# Shaping a minibinder against an ankyrin repeat protein

The surface covered by the binder, on an ankyrin repeat domain-containing protein from Enterobacteriaceae, consisted mostly of loops, with a few residues contributed by helices. It offered a cluster of charged side chains, an aromatic patch, and a flank of mixed polar and nonpolar character.

Target sequence: MINKTVINIDRISIFSVQTEEQYLQNKDLIDINEIEPIYGNNALWGADEDKTSWLIKHGININHTNGDDFNVLFATGNTISKIKILVEHGIDINHVDRDGFNALFHFNHYPELEITKHLLKIGIDTDMYKGPTAEEELFQHMPVRFVNLIKEQIAIDTSKCEKEILSNVLNTKEIKLTKRERL

Starting binder, 68 residues: MTKEEAIQFILEVIVRHNADLEELEKSNHPKEMKEDRRDFLVFRLKVAASRYKYKTGDDNPQEAAKKI

Predicted starting complex, target first:
């Protein structure tokens, strides 16, 4: 990728161009959806926010999956700003890799605490495994600080669900409530 | 999905990651890439082994993976 700067014009690729202007000037020589042979990534991997924006503008496959069945949400080094761009343009935040794990589980190995907080905020499924097997002991493979964040979000989601259920029951049954039950 | 199907899936993950490790060691990729990739594959193998033990009680998933 980096050594593209020594490549003649016939070797220009979507990975080597840095600006939208360079892309447009060489568009006839560039496949925007080119896949690099090492990881199976497209150009969204490693792109900064500006490059991410113009790649999407020009029709890159935002939901491309690499050799591990990752979409770019799984990439290390993403910024919050890049993730917001990806989400705005339809990346599947609940994508699961070839082992059945979503990005929330993935980041326990690559500790990205701020990414984890953001994913939880935007509503990533806290059921981190959606493969063919039932969930079990996943927390044992995760740092405590990540486990605590996820458990906190689960408690928040559960409390909201219980309040919604109670509200619906009260509305449909016209149940007389004591003062204590209002809390 | 049945318990047997779940066990089969876990064993297939182990087979796949073992093959990926073998191919990685043969490759001419940069050292830093190979070290990072190895750490990832080993981590996923540890997770698969733990899940196998949880479902079967067996500490030896590598031997079981050879049978599939």
């Amino acid at each position: 990728m980096i050594n593209k700067t020594v490549i003649n014009i016939d070797r220009i690729s979507i990975f080597s161009v840095q600006t939208e202007e360079q892309y447009l000037q060489n568009k006839d020589l560039i496949d925007i959806n080119e896949i690099e042979p090492i990881y199976g990534n497209n150009a969204l991997w490693g792109a900064d926010e500006d490059k991410t924006s113009w790649l999407i503008k020009h029709g890159i496959n935002i939901n491309h999956t690499n050799g591990d069945d990752f979409n770019v949400l799984f990439a290390t080094g993403n910024t919050i700003s890049k993730i917001k761009i990806l989400v705005e343009h339809g990346i599947d935040i609940n994508h699961v890799d070839r082992d059945g794990f979503n990005a929330l589980f993935h980041f326990n190995h690559y500790p990205e605490l701020e990414i984890t907080k953001h994913l939880l905020k935007i509503g990533i499924d806290t059921d981190m495994y959606k493969g063919p097997t039932a969930e079990e002991e996943l927390f044992q493979h995760m740092p405590v600080r990540f486990v605590n964040l996820i458990k906190e979000q689960i408690a928040i989601d559960t409390s909201k669900c219980e309040k919604e259920i109670l509200s619906n029951v009260l509305n449909t049954k016209e149940i007389k409530l004591t003062k204590r039950e209002r809390l | 999905m049945t318990k047997e199907e779940a066990i089969q899936f876990i064993l297939e993950v182990i087979v796949r990651h073992n093959a990926d490790l073998e191919e990685l060691e043969k490759s001419n990729h940069p050292k830093e890439m190979k070290e990072d990739r190895r750490d990832f594959l080993v981590f996923r193998l540890k997770v698969a082994a733990s899940r196998y033990k949880y479902k079967t009680g067996d500490d030896n998933p590598q031997e079981a993976a050879k049978k599939i």

Every structure and binding outcome described here was computed rather than measured.

The target's charged cluster comprised Asp68, Asp97, Arg98 and Asp99, its aromatic patch included Phe70, Phe101 and Phe105, and its flank ran from Tyr129 to His141. The binder met these mainly with its first and second helices. Each candidate was made from the current lead and compared with it.

## The central face and its borders

The first candidate combined F9N, R44Y, K46V and R51N. Binder Phe9 had rested on target Asp99 and Pro132, while Arg44 formed salt bridges with target Asp97 and Asp99 and lay against Phe101. Binder Lys46 only grazed target His141, and Arg51 hydrogen-bonded to target Tyr129 and Thr133. Predicted binding was much weaker, and no reliable bound arrangement emerged. Lost charge pairing was a plausible cause, although no single change could be blamed.

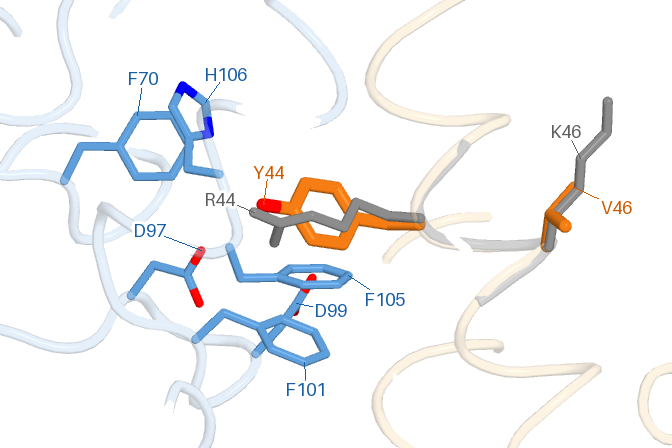
R44Y and K46V, laid onto the earlier design's pose near target Asp97, Asp99 and Phe101, with old side chains gray, new ones orange and target residues blue. Each close-up shows one of several predicted models, with close polar atoms joined by dashes; the text goes by what most predictions agree on, which may be fewer bonds.

F40Y added a hydroxyl to a second-helix ring that lay against target Phe70. The change was predicted to impair binding. The binder's placement became uncertain, but a polar group may have been costly to bury beside the target's nonpolar ring.

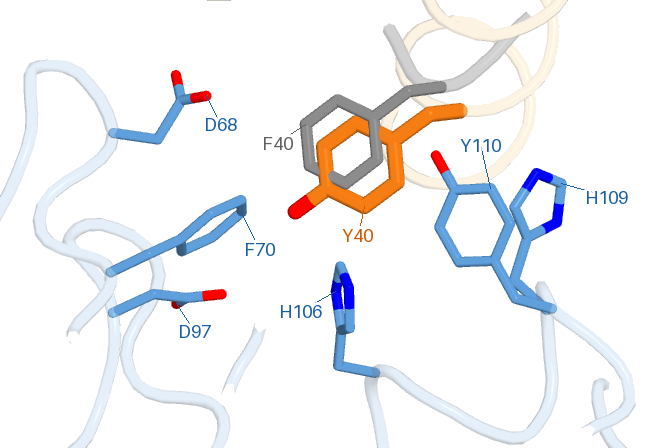
F40Y beside target Phe70, His106 and His109.

H17F, F43Y, R51K and Y54H came together. Binder His17 had hydrogen-bonded to target Asp99, and Arg51 to target Tyr129 and Thr133. Binder Phe43 touched target Phe105 and His109, and Tyr54 touched target Glu137. Predicted binding was greatly reduced. With no dependable model of the complex, disrupted hydrogen bonding remained only one possible explanation.

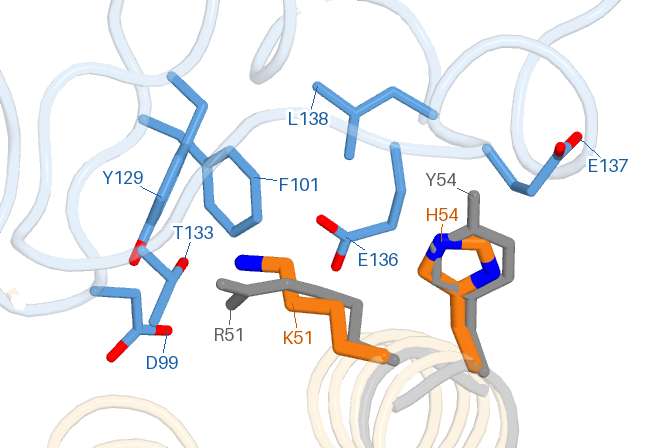
R51K and Y54H, overlaid on the earlier design's pose near target Tyr129, Thr133 and Glu137.

## The loops around target Asp68 and Asp99

H29M replaced a binder loop residue touching target Ile38, and the accompanying R37K altered a second-helix residue salt-bridged to target Asp68. The predicted effect was negative, and the new contacts could not be established. Lysine kept the charge but lacked arginine's reach and broad hydrogen-bonding group, which may have mattered, as may the loop change.

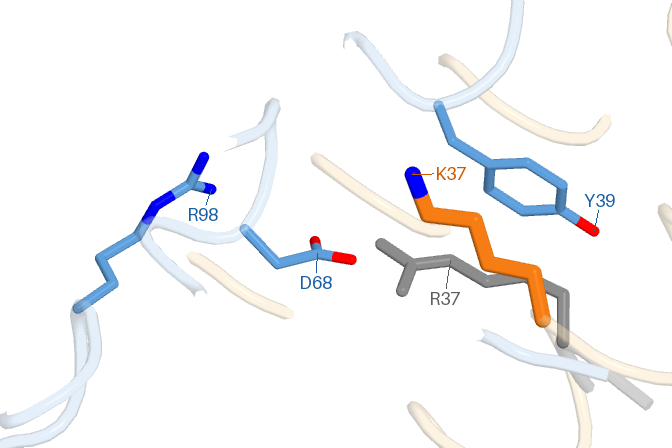
R37K near target Tyr39, Asp68 and Arg98.

H17R exchanged the first-helix histidine that hydrogen-bonded to target Asp99. Predicted binding was much stronger, and this candidate replaced the starting design as the current lead. Binder Arg17 formed salt bridges with target Asp68 and Asp99, which apparently outweighed its closeness to the like charge of target Arg98. Elsewhere, binder Val13 gained contact with target Asp99 and binder Arg51 paired with target Glu137, although binder Phe43 left target Phe105.

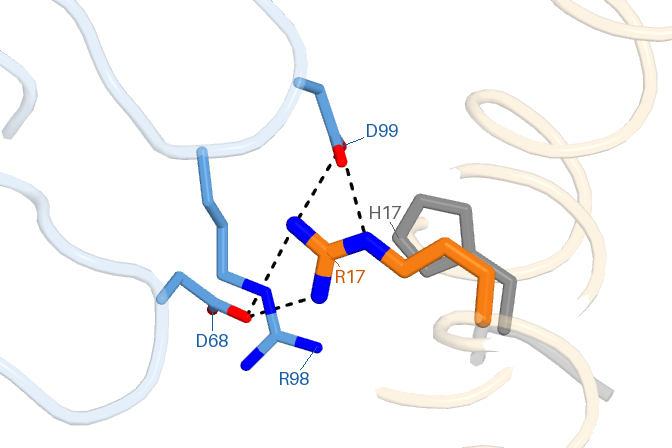
H17R among target Asp68, Arg98 and Asp99.

## The flank from target Tyr129 to His141

The next candidate carried F9K and S50L. Binder Phe9 had leaned on target Asp99, while Ser50 sat against target His141 and hydrogen-bonded to it and to Gln140. The pair was predicted to be strongly deleterious, and the binder could not be placed reliably. Leucine could not reproduce serine's side-chain hydrogen bonds, but losing the aromatic ring might equally have been responsible.

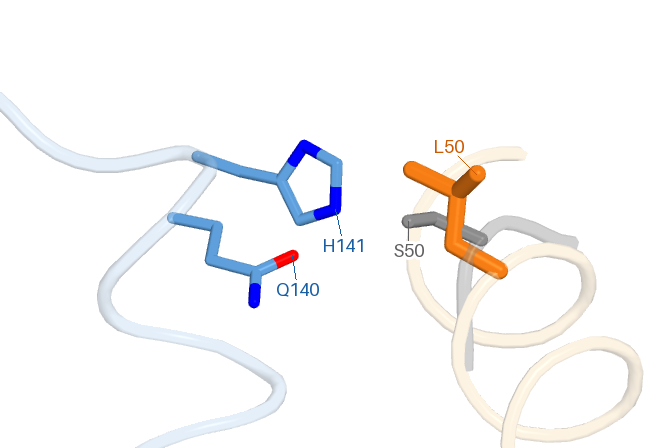
S50L beside target Gln140 and His141.

V47P altered a second-helix residue in contact with target His141. Predicted binding fell sharply, leaving the bound geometry unresolved. Proline lacks the backbone amide hydrogen that a helix relies on, so it probably distorted a segment carrying much of the interface.

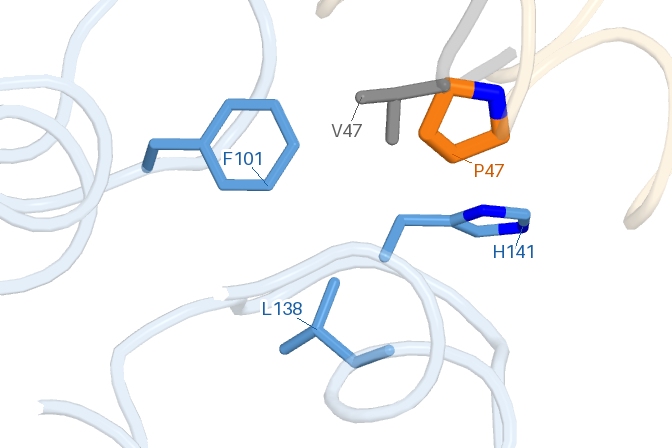
V47P near target Phe101, Leu138 and His141.

A6E replaced a first-helix alanine that had no persistent target contact in the current lead. It was predicted to be beneficial and was carried forward. Glu6 made no lasting contact either, but binder Phe9 now reached target Gly100, and binder Phe43 and Val47 met target Phe105, while binder Ser50 lost its packing against target His141. A small shift in seating was possible, though direct contacts did not explain the result.

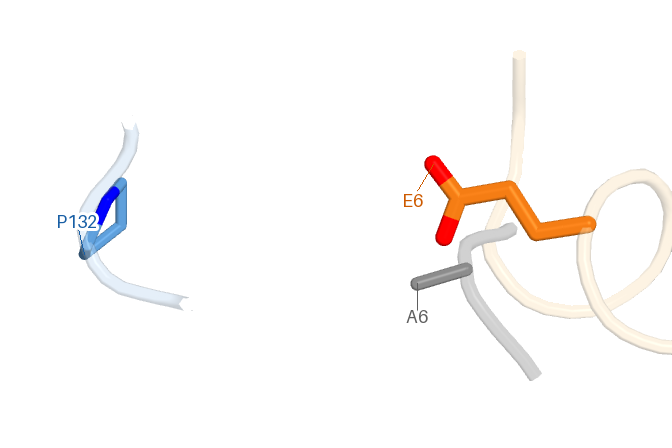
A6E with target Pro132.

## Where the aromatic patch meets the charged cluster

R44Y, now made alone, removed the binder arginine that bridged target Asp97 and Asp99 and lay against Phe101. It was predicted to impair binding severely, and no trustworthy complex was obtained. Tyrosine could offer a ring to the aromatic patch but no positive charge to the aspartates, suggesting that the salt bridges were central to this position.

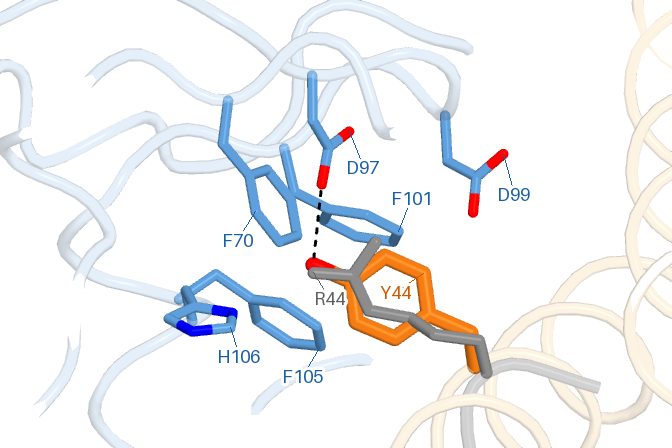
R44Y among target Asp97, Asp99, Phe101 and Phe105.

F43D put a carboxylate in place of the binder ring that touched target Phe105, His109 and His141. Predicted binding was reduced. Asp43 found no steady partner, and binder His29 lost contact with target Ile38, although binder Arg44 gained packing against target Asp99. The short, charged side chain probably could not cover the aromatic surface.

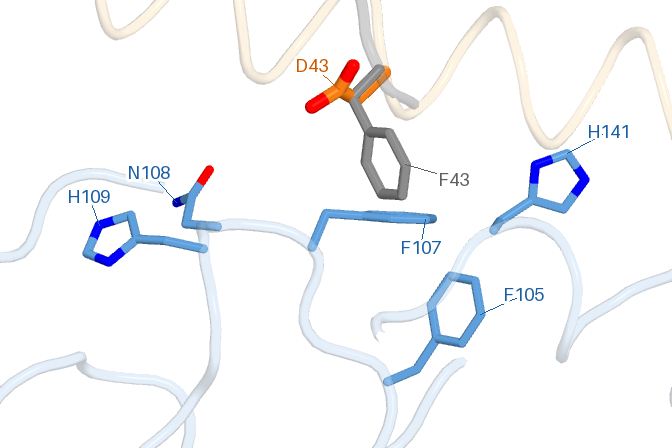
F43D near target Phe105, His109 and His141.

R37G removed the binder side chain that paired with target Asp68. The predicted effect was strongly negative, with no well-defined binding mode. Besides giving up the salt bridge, glycine may have loosened the second helix through its flexible backbone.

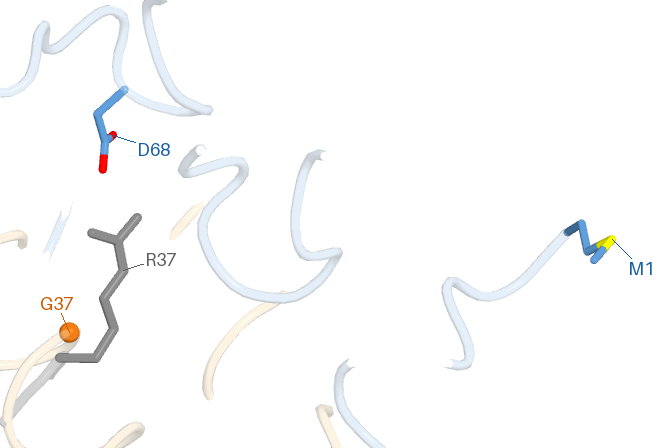
R37G with target Met1 and Asp68.

Another candidate joined R16M, R17K, D36Y and R51K. Binder Arg16 had lain against target Arg98 and hydrogen-bonded to its backbone, and binder Asp36 touched target Met1. Salt bridges linked binder Arg17 to target Asp68 and Asp99, and binder Arg51 to target Glu137. Predicted binding was far weaker, and the contacts were too uncertain to interpret. The lysines may have been poor substitutes despite their charge, but their effects were not isolated.

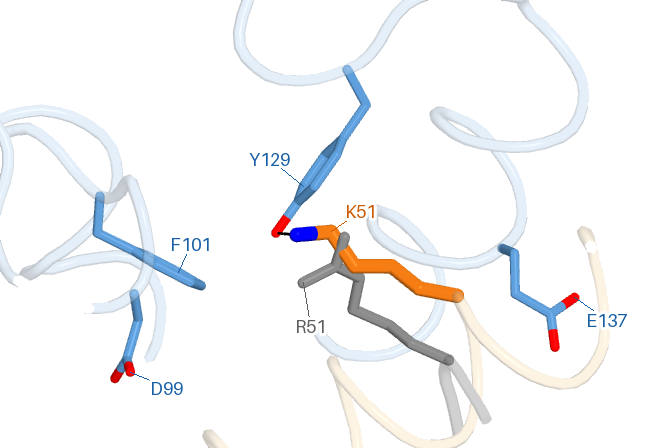
R51K near target Phe101, Tyr129 and Glu137.

F43H and R44I changed neighbouring binder residues, the former touching target Phe105, His109 and His141, the latter engaging target Asp97, Asp99 and Phe101. Together they were predicted to be highly deleterious. No clear placement resulted, as with each earlier replacement of Arg44. Loss of its charge was again a likely cause, with a possible contribution from His43.

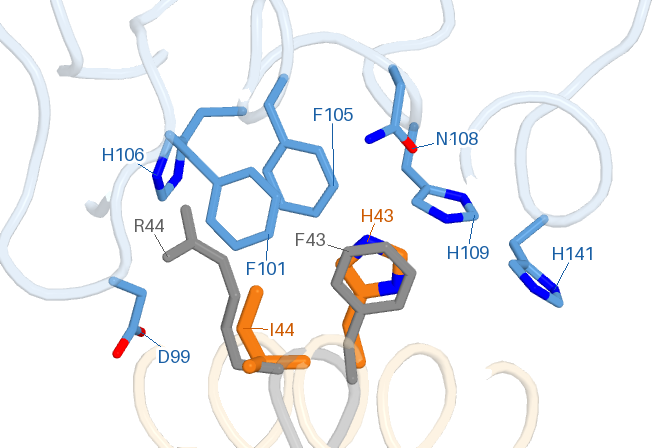
F43H and R44I near target Asp99, Phe101, Phe105 and His141.

R17L, F40Y, F43Q and Y54F were then combined. Binder Arg17 had paired with target Asp68 and Asp99. Of the binder's rings, Phe40 touched target Met1 and Phe70, Phe43 touched target Phe105 and nearby histidines, and Tyr54 touched target Thr133, Glu136 and Glu137. Predicted binding was greatly reduced, and the complex was poorly defined. Losing salt bridges and aromatic packing together could account for this, though each change's share was unknown.

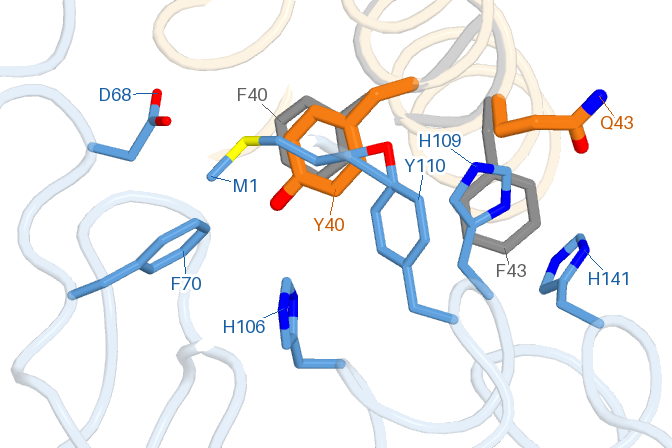
F40Y and F43Q, superimposed on the earlier design's pose near target Phe70, His106, His109 and His141.

## The loops bearing target Pro132 and Arg98

V13I enlarged a first-helix residue touching target Asp99, while K55W replaced a second-helix lysine salt-bridged to target Glu137. Predicted binding was improved, and both changes entered the current lead. Ile13 kept the contact with target Asp99, and Trp55 settled against target Pro132. Binder Met1 also reached that proline, and binder Glu6 hydrogen-bonded to target Tyr129, whereas binder Arg51 lost target Glu137 and binder Phe9 lost target Gly100. Aromatic rings often sit well against proline, which may have offset the lost salt bridges, but the extra bulk of Ile13 could also have helped.

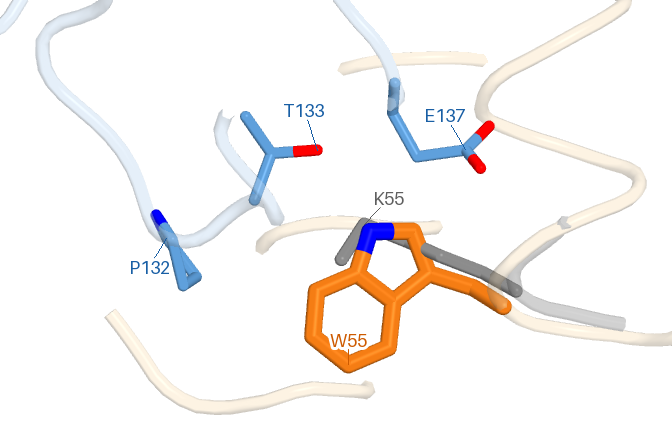
K55W near target Pro132, Thr133 and Glu137.

R16Y, E32K, Y54F and P61A followed as a group. Binder Arg16 had paired with target Asp99 and hydrogen-bonded to the backbone of target Arg98, while lying close to that residue's positive charge. Binder Tyr54 touched target Ala134 and Glu137, and binder Glu32 and Pro61 had no regular target partners. The set was predicted to improve binding and was retained. Tyr16 preserved the packing and backbone hydrogen bond with target Arg98 and hydrogen-bonded to target Asp99. Phe54 kept its predecessor's contacts, while Lys32 and Ala61 made no steady ones. Relief of repulsion from target Arg98 was a reasonable explanation, although R16Y was never tested alone.

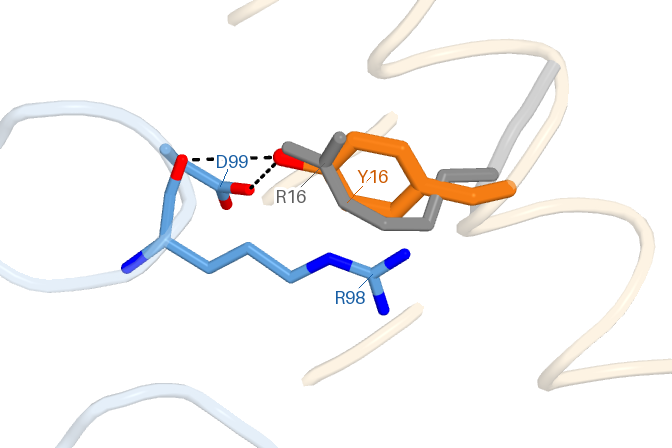
R16Y beside target Arg98 and Asp99.

## The interface as a whole

That last candidate was the best overall, with predicted binding much stronger than at the start. It carried A6E, V13I, R16Y, H17R, E32K, Y54F, K55W and P61A.

Final binder sequence: MTKEEEIQFILEIIVYRNADLEELEKSNHPKKMKEDRRDFLVFRLKVAASRYKFWTGDDNAQEAAKKI

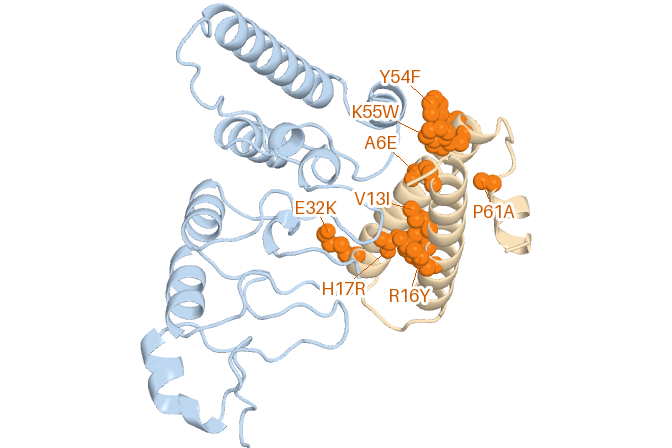
The final complex, with the target pale blue, the binder pale orange and side chains that differ from the start shown as orange spheres.

The predictions favored, above all, arginines facing the target's aspartates: binder Arg17 for Asp68 and Asp99, binder Arg37 for Asp68, and binder Arg44 for Asp97 and Asp99. Each was supported by a change made alone. Binder position 16, lying against target Arg98, accommodated a neutral, hydrogen-bonding tyrosine instead.

Over the aromatic patch, the predictions favored phenylalanine at binder positions 40 and 43, with a helix-compatible nonpolar residue such as valine at 47. Toward the flank, they preferred glutamate to alanine at binder position 6. Support for the binder's nonpolar Phe9, Ile13, Phe54 and Trp55, and for its hydrogen-bonding Ser50 and Arg51, was less direct because these positions changed only in combinations.

The changes to avoid, on these predictions, were removal of the arginines at binder positions 17, 37 and 44, added polarity at 40 or 43, and proline or glycine at contact positions in the second helix. Even lysine in place of arginine appeared only in candidates with weaker predicted binding, so preserving charge could not be assumed to preserve the interaction.